# A nanobody against the strand face of elongation factor 1-beta

The target is elongation factor 1-beta from the TACK group of archaea, a nucleotide exchange factor in protein synthesis.

Target sequence, possibly a single domain: MGKVLVLVRLLPEDVETTPETLLERVKEKLPEIYEVLRHQAEPIAFGLQALRMIIAMPEEYIGGTNELEEILSQVQGVSQVDVLNVSRAL

Starting binder, a nanobody of 118 residues: QVQLQESGGGLVQAGGSLRLSCAASGTITDMSLMGWYRQAPGKEREFVATILGEDYTNYADSVKGRFTISRDNAKNTVYLQMNSLKPEDTAVYYCAVDKDFRGEFDYWGQGTQVTVSS

In silico complex, binder last:
Amino acid sequence: MGKVLVLVRLLPEDVETTPETLLERVKEKLPEIYEVLRHQAEPIAFGLQALRMIIAMPEEYIGGTNELEEILSQVQGVSQVDVLNVSRAL
Amino acid sequence: QVQLQESGGGLVQAGGSLRLSCAASGTITDMSLMGWYRQAPGKEREFVATILGEDYTNYADSVKGRFTISRDNAKNTVYLQMNSLKPEDTAVYYCAVDKDFRGEFDYWGQGTQVTVSS
């Protein structure tokens, strides 16, 4: 069945919160219908690094990315959640 | 900048197989979406297959089960294995890359002709 790929960026609260730590916490909190396909650290400034992720979710999911954004915003150490792109692989 | 070079096109009889290759140069990562599109004469360009990283694939319904997209990260190359070819697969096949996963294929190859005779 069809999947939607979502590019998200998580901004950390501080420099001690690393992309690796955020990713571990995301994987612990994220329901199984969401799959982290890829991830990459993004340097921002002054040692602060964001976590970029491509997450797969079901195409038929009502509400779009709202639930995903809410879950990610509750992850410890996350200050901001940005949805940068929502794409079907076409 | 990314540069794409397709190869492997040609003339083949129906029921035959071809393997297309697309060598990418420049900055490509596991976050880049790579794919194949095709355009037959008088028709719009259509989606064939995409791959993210080495293992997340998607296919057009018309090619599922017959075509396989794969990627060799060491060679920065994407492949399209085309089996059980039909005359309706005749088209120019284009390699494309969405480098930063922005939702747009930013880079396109020049295309390679595939002709399937009956």

The site lies across the target's beta strands. It combines aliphatic side chains, including L5, L7, L37 and I54, with polar and basic ones such as R38, H39, Q40, R52 and N85, and extends to the C-terminal L90.

In the starting complex, binder D30 and M31 in CDR1 lie against target R38. From CDR2, L52 meets target R38 and I54, while Y56 meets target L5 and L37. From CDR3, F101 covers target L5, L7 and I54.

All structures and outcomes here come from prediction, and none has been measured. Each design is made from the best one so far, called the baseline, and compared with it. Numbering is sequential along each chain and follows no antibody scheme.

## 1. D to T at position 55

If D to T at position 55 is introduced into the binder, binding is predicted to weaken. In the baseline, this CDR2 aspartate forms a salt bridge with target R38. Threonine has no charge to offer the arginine, which may be why the mutant cannot be placed reliably on the target. The aspartate stays.

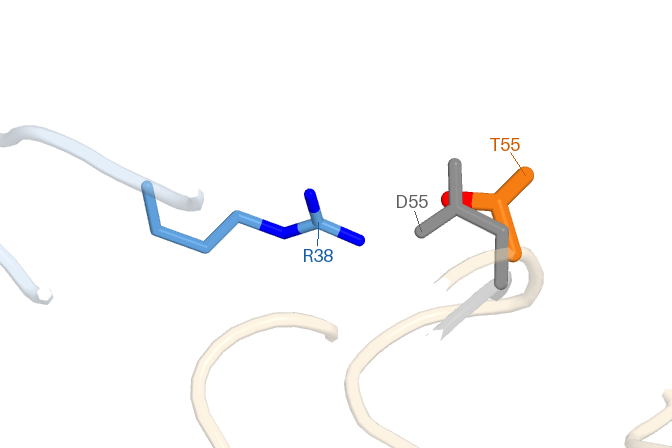
D to T at binder position 55 beside target R38, with the old side chain gray, the new one orange and the target blue. The close-ups each come from a single predicted structure, whose polar contacts are dashed; some don't hold up in repeat predictions, and the text doesn't count them.

## 2. G to Y at position 103

After G to Y at position 103, the binder is expected to hold the target more loosely than the baseline does. The CDR3 glycine only grazes target N85, and with tyrosine the model finds no convincing arrangement. A large ring may crowd the interface, or the loop may need glycine's flexibility. The mutation is dropped.

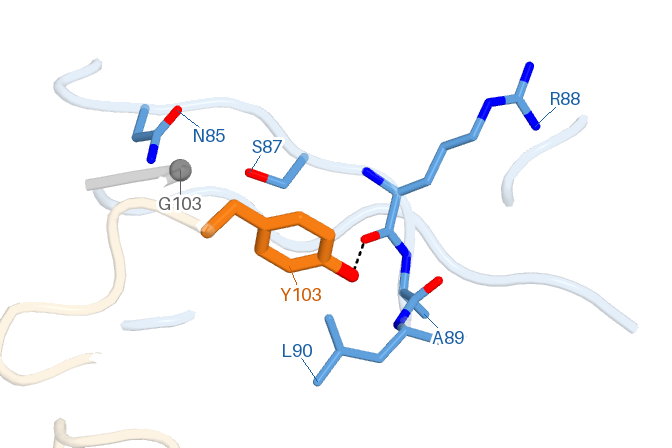
G to Y at binder position 103, with target N85, S87, R88, A89 and L90.

## 3. M to V at position 31 and R to Y at position 102

In a word, the prediction for M to V at position 31 with R to Y at position 102 is worse. Binder M31 rests on target R38, H39, Q40 and I54, whereas binder R102 merely brushes target N85. The double mutant's position is uncertain. Valine may be too short to span the methionine's patch, but either mutation could be responsible, and neither is kept.

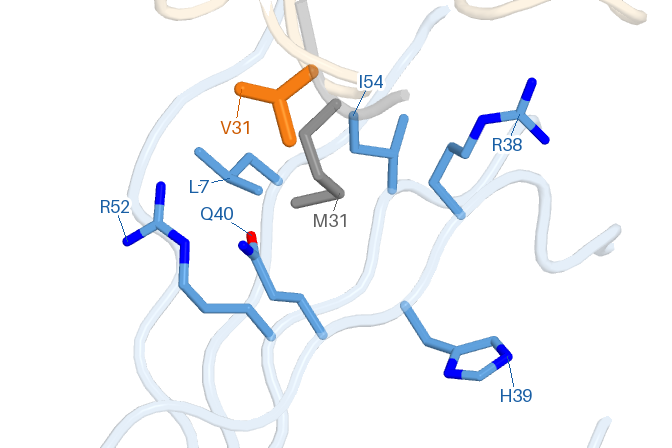
M to V at binder position 31, with target L7, R38, H39, Q40, R52 and I54.

## 4. T to M at position 29 and D to Q at position 100

If T to M at position 29 and D to Q at position 100 are introduced together, modelled binding weakens. Both original residues make only marginal contact, binder T29 with target Q40 and binder D100 with target L7 and R52. No dependable complex emerges for the mutant, a result these light contacts do not explain. The baseline stands.

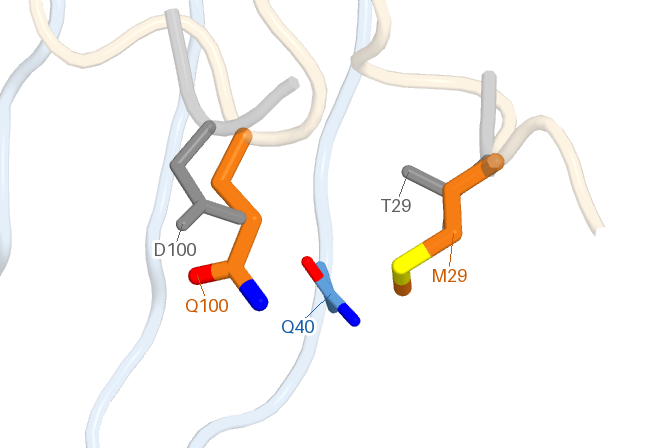
T to M at binder position 29 and D to Q at position 100, with target Q40.

## 5. L to E at position 52

After L to E at position 52, the computed hold on the target is looser than the baseline's. The leucine lies against target R38 and I54 and makes a backbone hydrogen bond with R38. Glutamate could in principle pair with that arginine, yet the model settles on no clear binding mode. Burying a carboxylate beside target I54 probably costs too much, and leucine is retained.

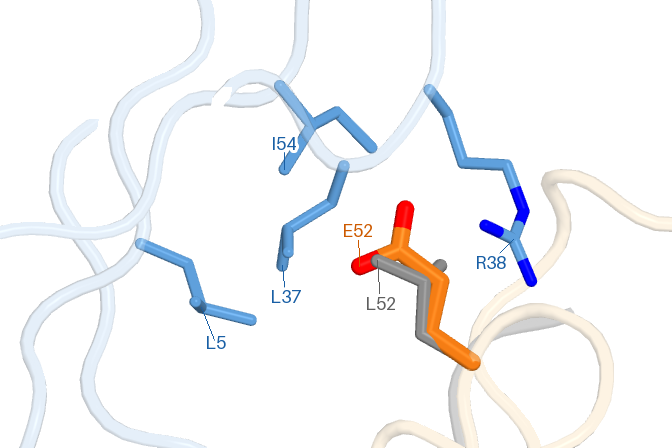
L to E at binder position 52, laid onto the earlier design's pose, with target L5, L37, R38 and I54.

## 6. M to F at position 31 and L to R at position 33

The one-word forecast for M to F at position 31 with L to R at position 33 is better. Binder F31 keeps the methionine's contacts with target R38, H39, Q40 and I54 and also reaches L7 and R52. A flat ring suits such a patch because it can lie against both aliphatic side chains and arginines.

Binder L33 has no consistent partner, but R33 donates a hydrogen bond to the backbone of target R88. This design cannot apportion the gain between the mutations, and both pass into the new baseline.

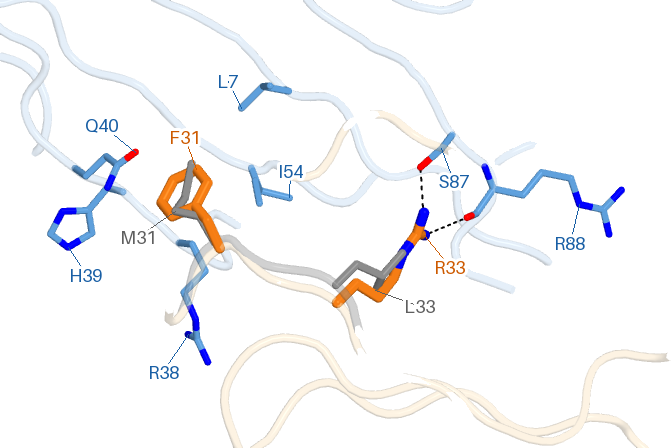
M to F at binder position 31 and L to R at position 33, with target L7, R38, H39, Q40, I54, S87 and R88.

## 7. R to T at position 102

If R to T at position 102 is introduced, binding is expected to stay about the same. Arginine and threonine both make a backbone hydrogen bond to target N85, which suggests that the side chain matters little to this contact. The baseline keeps its arginine.

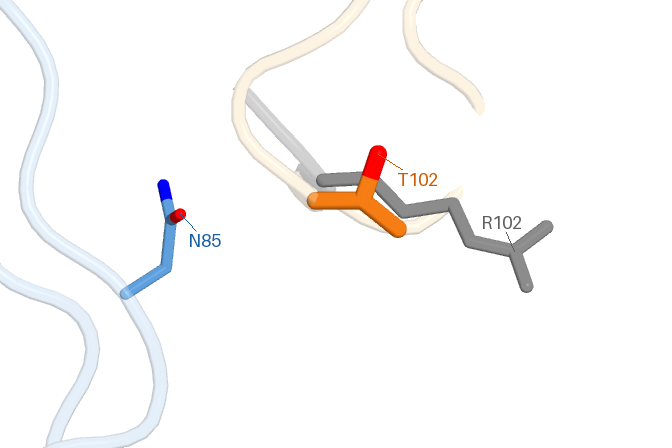
R to T at binder position 102, with target N85.

## 8. L to F at position 52

After L to F at position 52, the binder is predicted to grip the target far more tightly than the baseline does. Phenylalanine preserves the leucine's contacts with target L37, R38 and I54 and adds L5, plausibly filling this largely hydrophobic patch more completely.

The wider interface also shifts. Binder Y56 reaches target K3, binder T57 forms a main-chain hydrogen bond with the main chain of target L90, and binder D100 gains a backbone hydrogen bond to target R52. Binder R33 and N58 lose their bonds to the backbone of target R88 and A89, respectively, and binder F47 leaves target L90. The gain may therefore reflect this rearrangement as well as the ring itself. This design becomes the baseline.

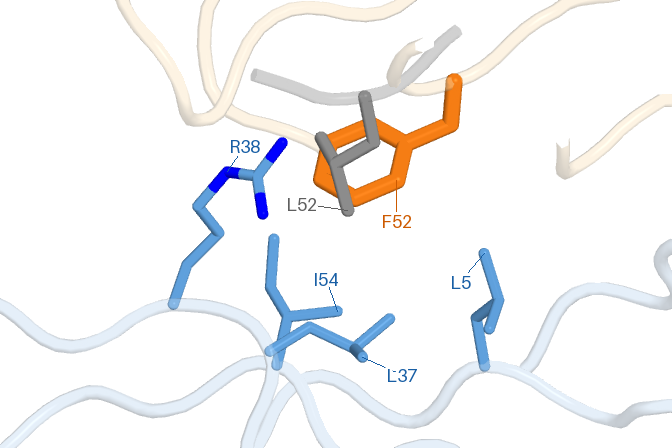
L to F at binder position 52, with target L5, L37, R38 and I54.

## 9. G to D at position 53

Summed up in a word, the computed effect of G to D at position 53 is unfavorable. The glycine makes only glancing contact with target R38, while aspartate forms a salt bridge with it, as binder D30 now does too. Binder Y56 and N58 gain contacts with target A56 and L90, respectively, but binder D100 loses its backbone bond to target R52. The cost of desolvating the charges or straining CDR2 may outweigh the additions. Glycine stays.

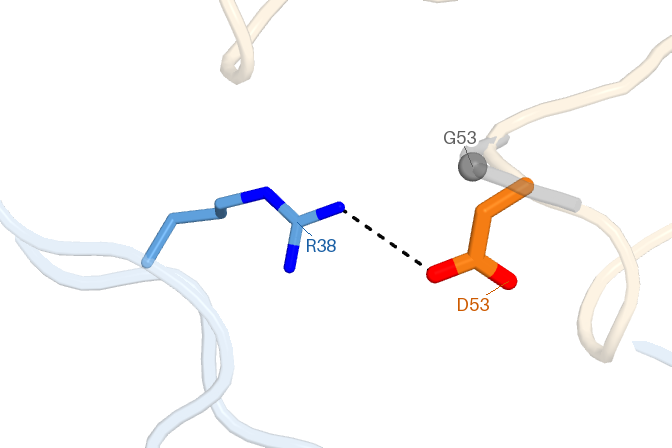
G to D at binder position 53, with target R38.

## 10. G to S at position 53

If G to S at position 53 is introduced, predicted binding weakens greatly. Serine, like glycine, scarcely meets target R38. Binder D30 gains a salt bridge to that arginine and binder F101 reaches target S87, so the contacts do not account for the loss. Since both aspartate and serine fare worse, the loop may require a conformation that favors glycine. The baseline is unchanged.

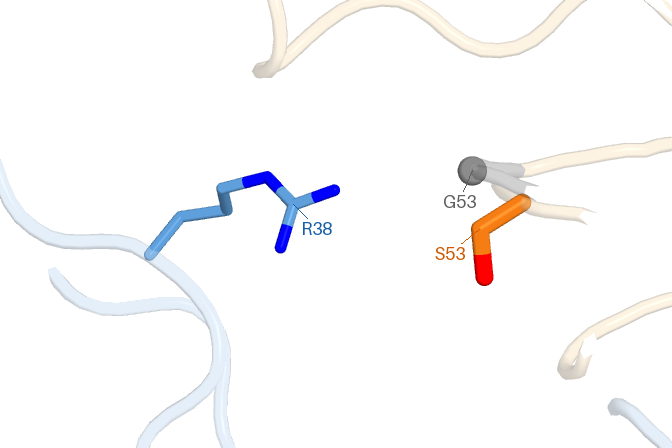
G to S at binder position 53, with target R38.

## 11. F to V at position 52

After F to V at position 52, the modelled hold is far looser than the baseline's. The ring spans target L5, L37, R38 and I54, whereas the valine mutant has no well-defined placement. Given that phenylalanine also outperforms leucine, this position seems to need reach as well as hydrophobicity. Phenylalanine is retained.

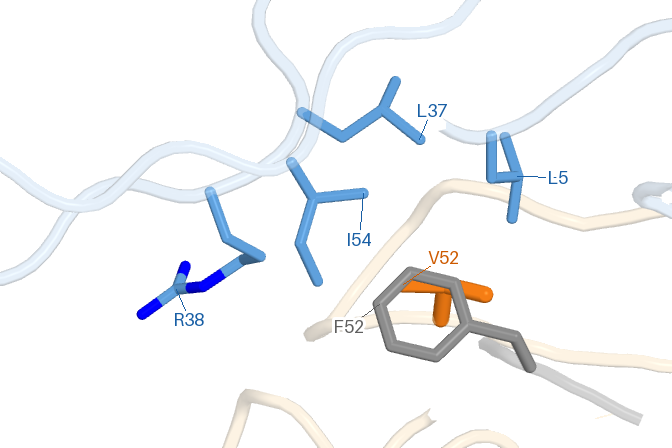
F to V at binder position 52, with target L5, L37, R38 and I54.

## 12. Y to V at position 56 and G to S at position 103

In brief, Y to V at position 56 with G to S at position 103 is predicted to be far worse. Binder Y56 covers target K3, L5, L37 and A89, while binder G103 just skims target N85. The mutant yields no trustworthy complex. Loss of the broad tyrosine surface is a plausible cause, but design 2 suggests that replacing this glycine can also be costly. Both mutations are discarded.

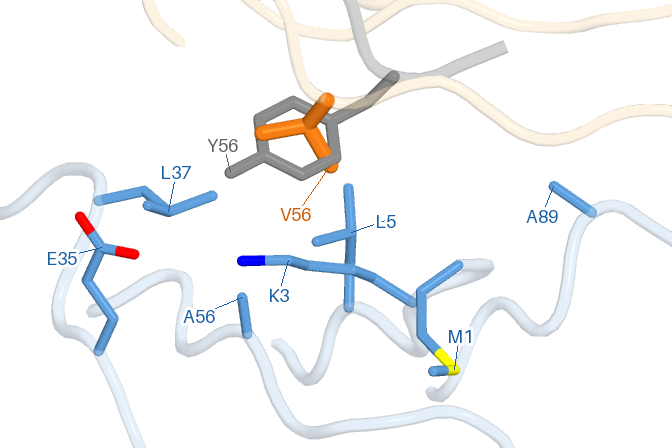
Y to V at binder position 56, with target residues including K3, L5, L37 and A89.

## 13. F to M at position 31

If F to M at position 31 restores the starting residue, binding is computed to weaken. Methionine still touches target R38, Q40 and I54 but gives up L7, H39 and R52. Because binder R33 remains in place, this design isolates a benefit of the ring, probably its wider coverage. The baseline keeps F31.

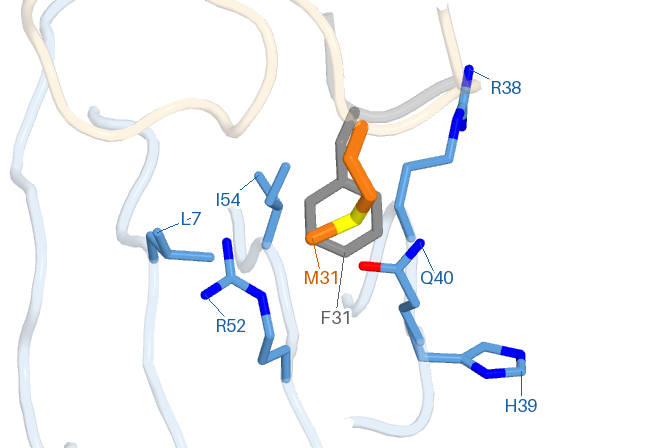
F to M at binder position 31, with target L7, R38, H39, Q40, R52 and I54.

## 14. D to V at position 55

After D to V at position 55, the binder is expected to hold on about as tightly as the baseline. Either residue makes only fleeting contact with target L90. The aspartate no longer bridges to target R38 as it does in the starting complex, which may explain why replacing it is tolerated here and costly in design 1. The mutation is not adopted.

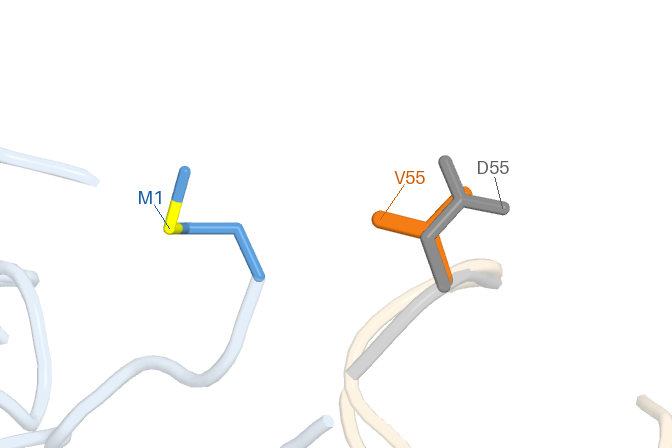
D to V at binder position 55, with target M1.

## 15. F to L at position 31

Put briefly, the prediction for F to L at position 31 is much worse. Leucine retains target Q40, R52 and I54 but loses L7, R38 and H39. Neighboring binder D30 also loses its backbone hydrogen bond to target R38, although binder F101 gains contact with target S87. The branched side chain may seat CDR1 less well than either phenylalanine or flexible methionine, both of which reach that arginine. Phenylalanine stays.

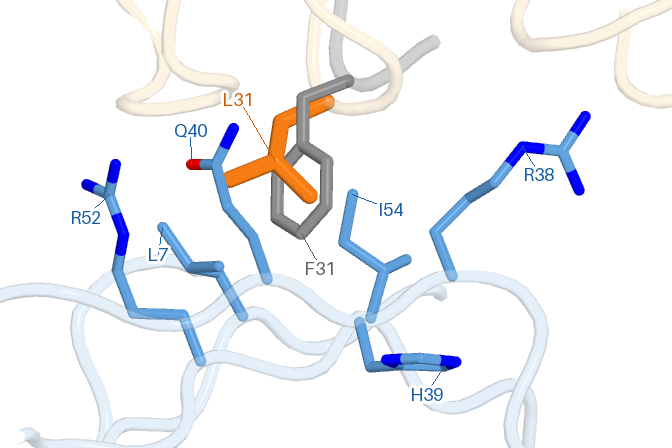
F to L at binder position 31, with target L7, R38, H39, Q40, R52 and I54.

## 16. I to L at position 28

If I to L at position 28 is introduced, binding is predicted to improve. Neither residue touches the target consistently, so the contacts offer no explanation. Moving the side-chain branch away from the backbone might help CDR1 adopt its bound shape. The mutation is carried into the baseline.

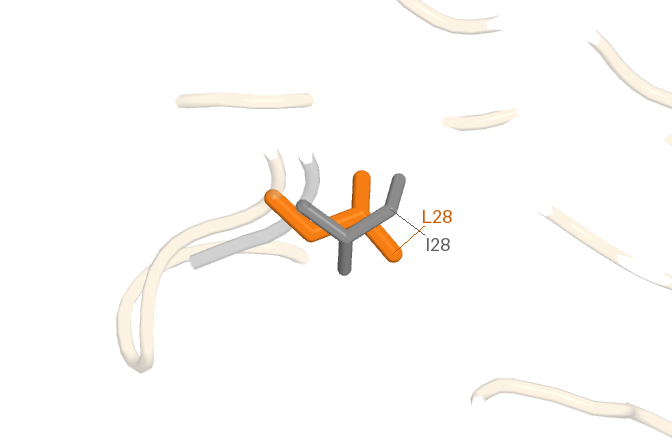
I to L at binder position 28, with no target residue near enough to be drawn.

## 17. D to W at position 30

After D to W at position 30, the computed grip is far looser than the baseline's. The aspartate lies against target R38 and makes a backbone hydrogen bond to it. With tryptophan, the model cannot locate the binder with any certainty. The bulky indole may displace this part of CDR1, including the adjacent F31. The aspartate is kept.

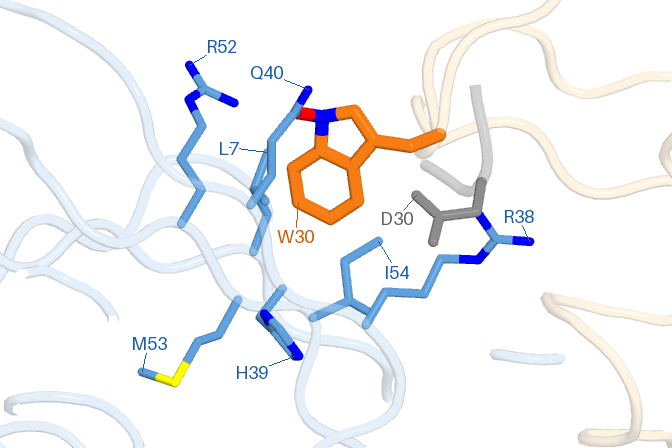
D to W at binder position 30, with target L7, R38, H39, Q40, R52, M53 and I54.

## What the target favors

The best binder overall is design 16, predicted to bind far better than the starting nanobody. It carries I to L at position 28, M to F at position 31, L to R at position 33 and L to F at position 52.

Final sequence: QVQLQESGGGLVQAGGSLRLSCAASGTLTDFSRMGWYRQAPGKEREFVATIFGEDYTNYADSVKGRFTISRDNAKNTVYLQMNSLKPEDTAVYYCAVDKDFRGEFDYWGQGTQVTVSS

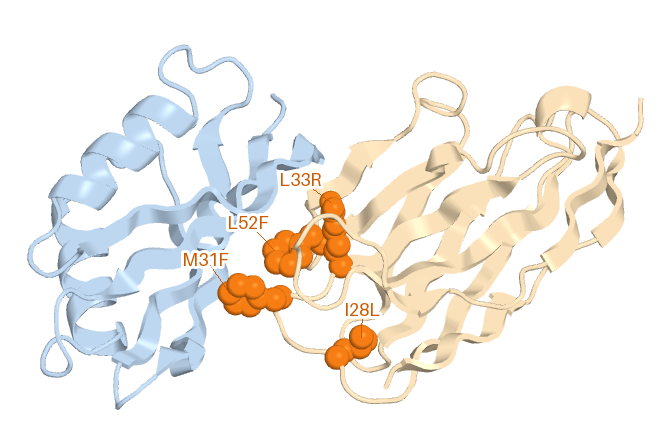
The whole final complex, with the target pale blue, the binder pale orange and the side chains that differ from the start as orange spheres.

The predictions favor aromatic side chains spread across the target's strands. Binder F31 covers target L7, R38 to Q40 and R52 to I54, while binder F52 sits on target L5, R38 and I54. Single mutations support phenylalanine at both positions. Binder Y56, on target K3, L5, L37 and A89, and binder F101, on target L5 and I54, complete this surface, although neither is tested alone.

Hydrogen bonds involving the backbone surround the rings, linking binder D30 to target R38, T57 to target L90, D100 to target R52 and F101 to target N85. Binder R33 bonds to target S87 in the final complex, but its separate contribution is unknown. The predictions also prefer glycine at binder positions 53 and 103 and leucine at 28, perhaps for loop shape.

They disfavor smaller aliphatic residues at binder positions 31 and 52, a carboxylate at 52, and a large ring at 30 or 103. Although the site is rich in arginine, added salt bridges to target R38 do not ensure tighter predicted binding. The models favor broad aromatic packing, with the loop glycines and backbone hydrogen bonds preserved.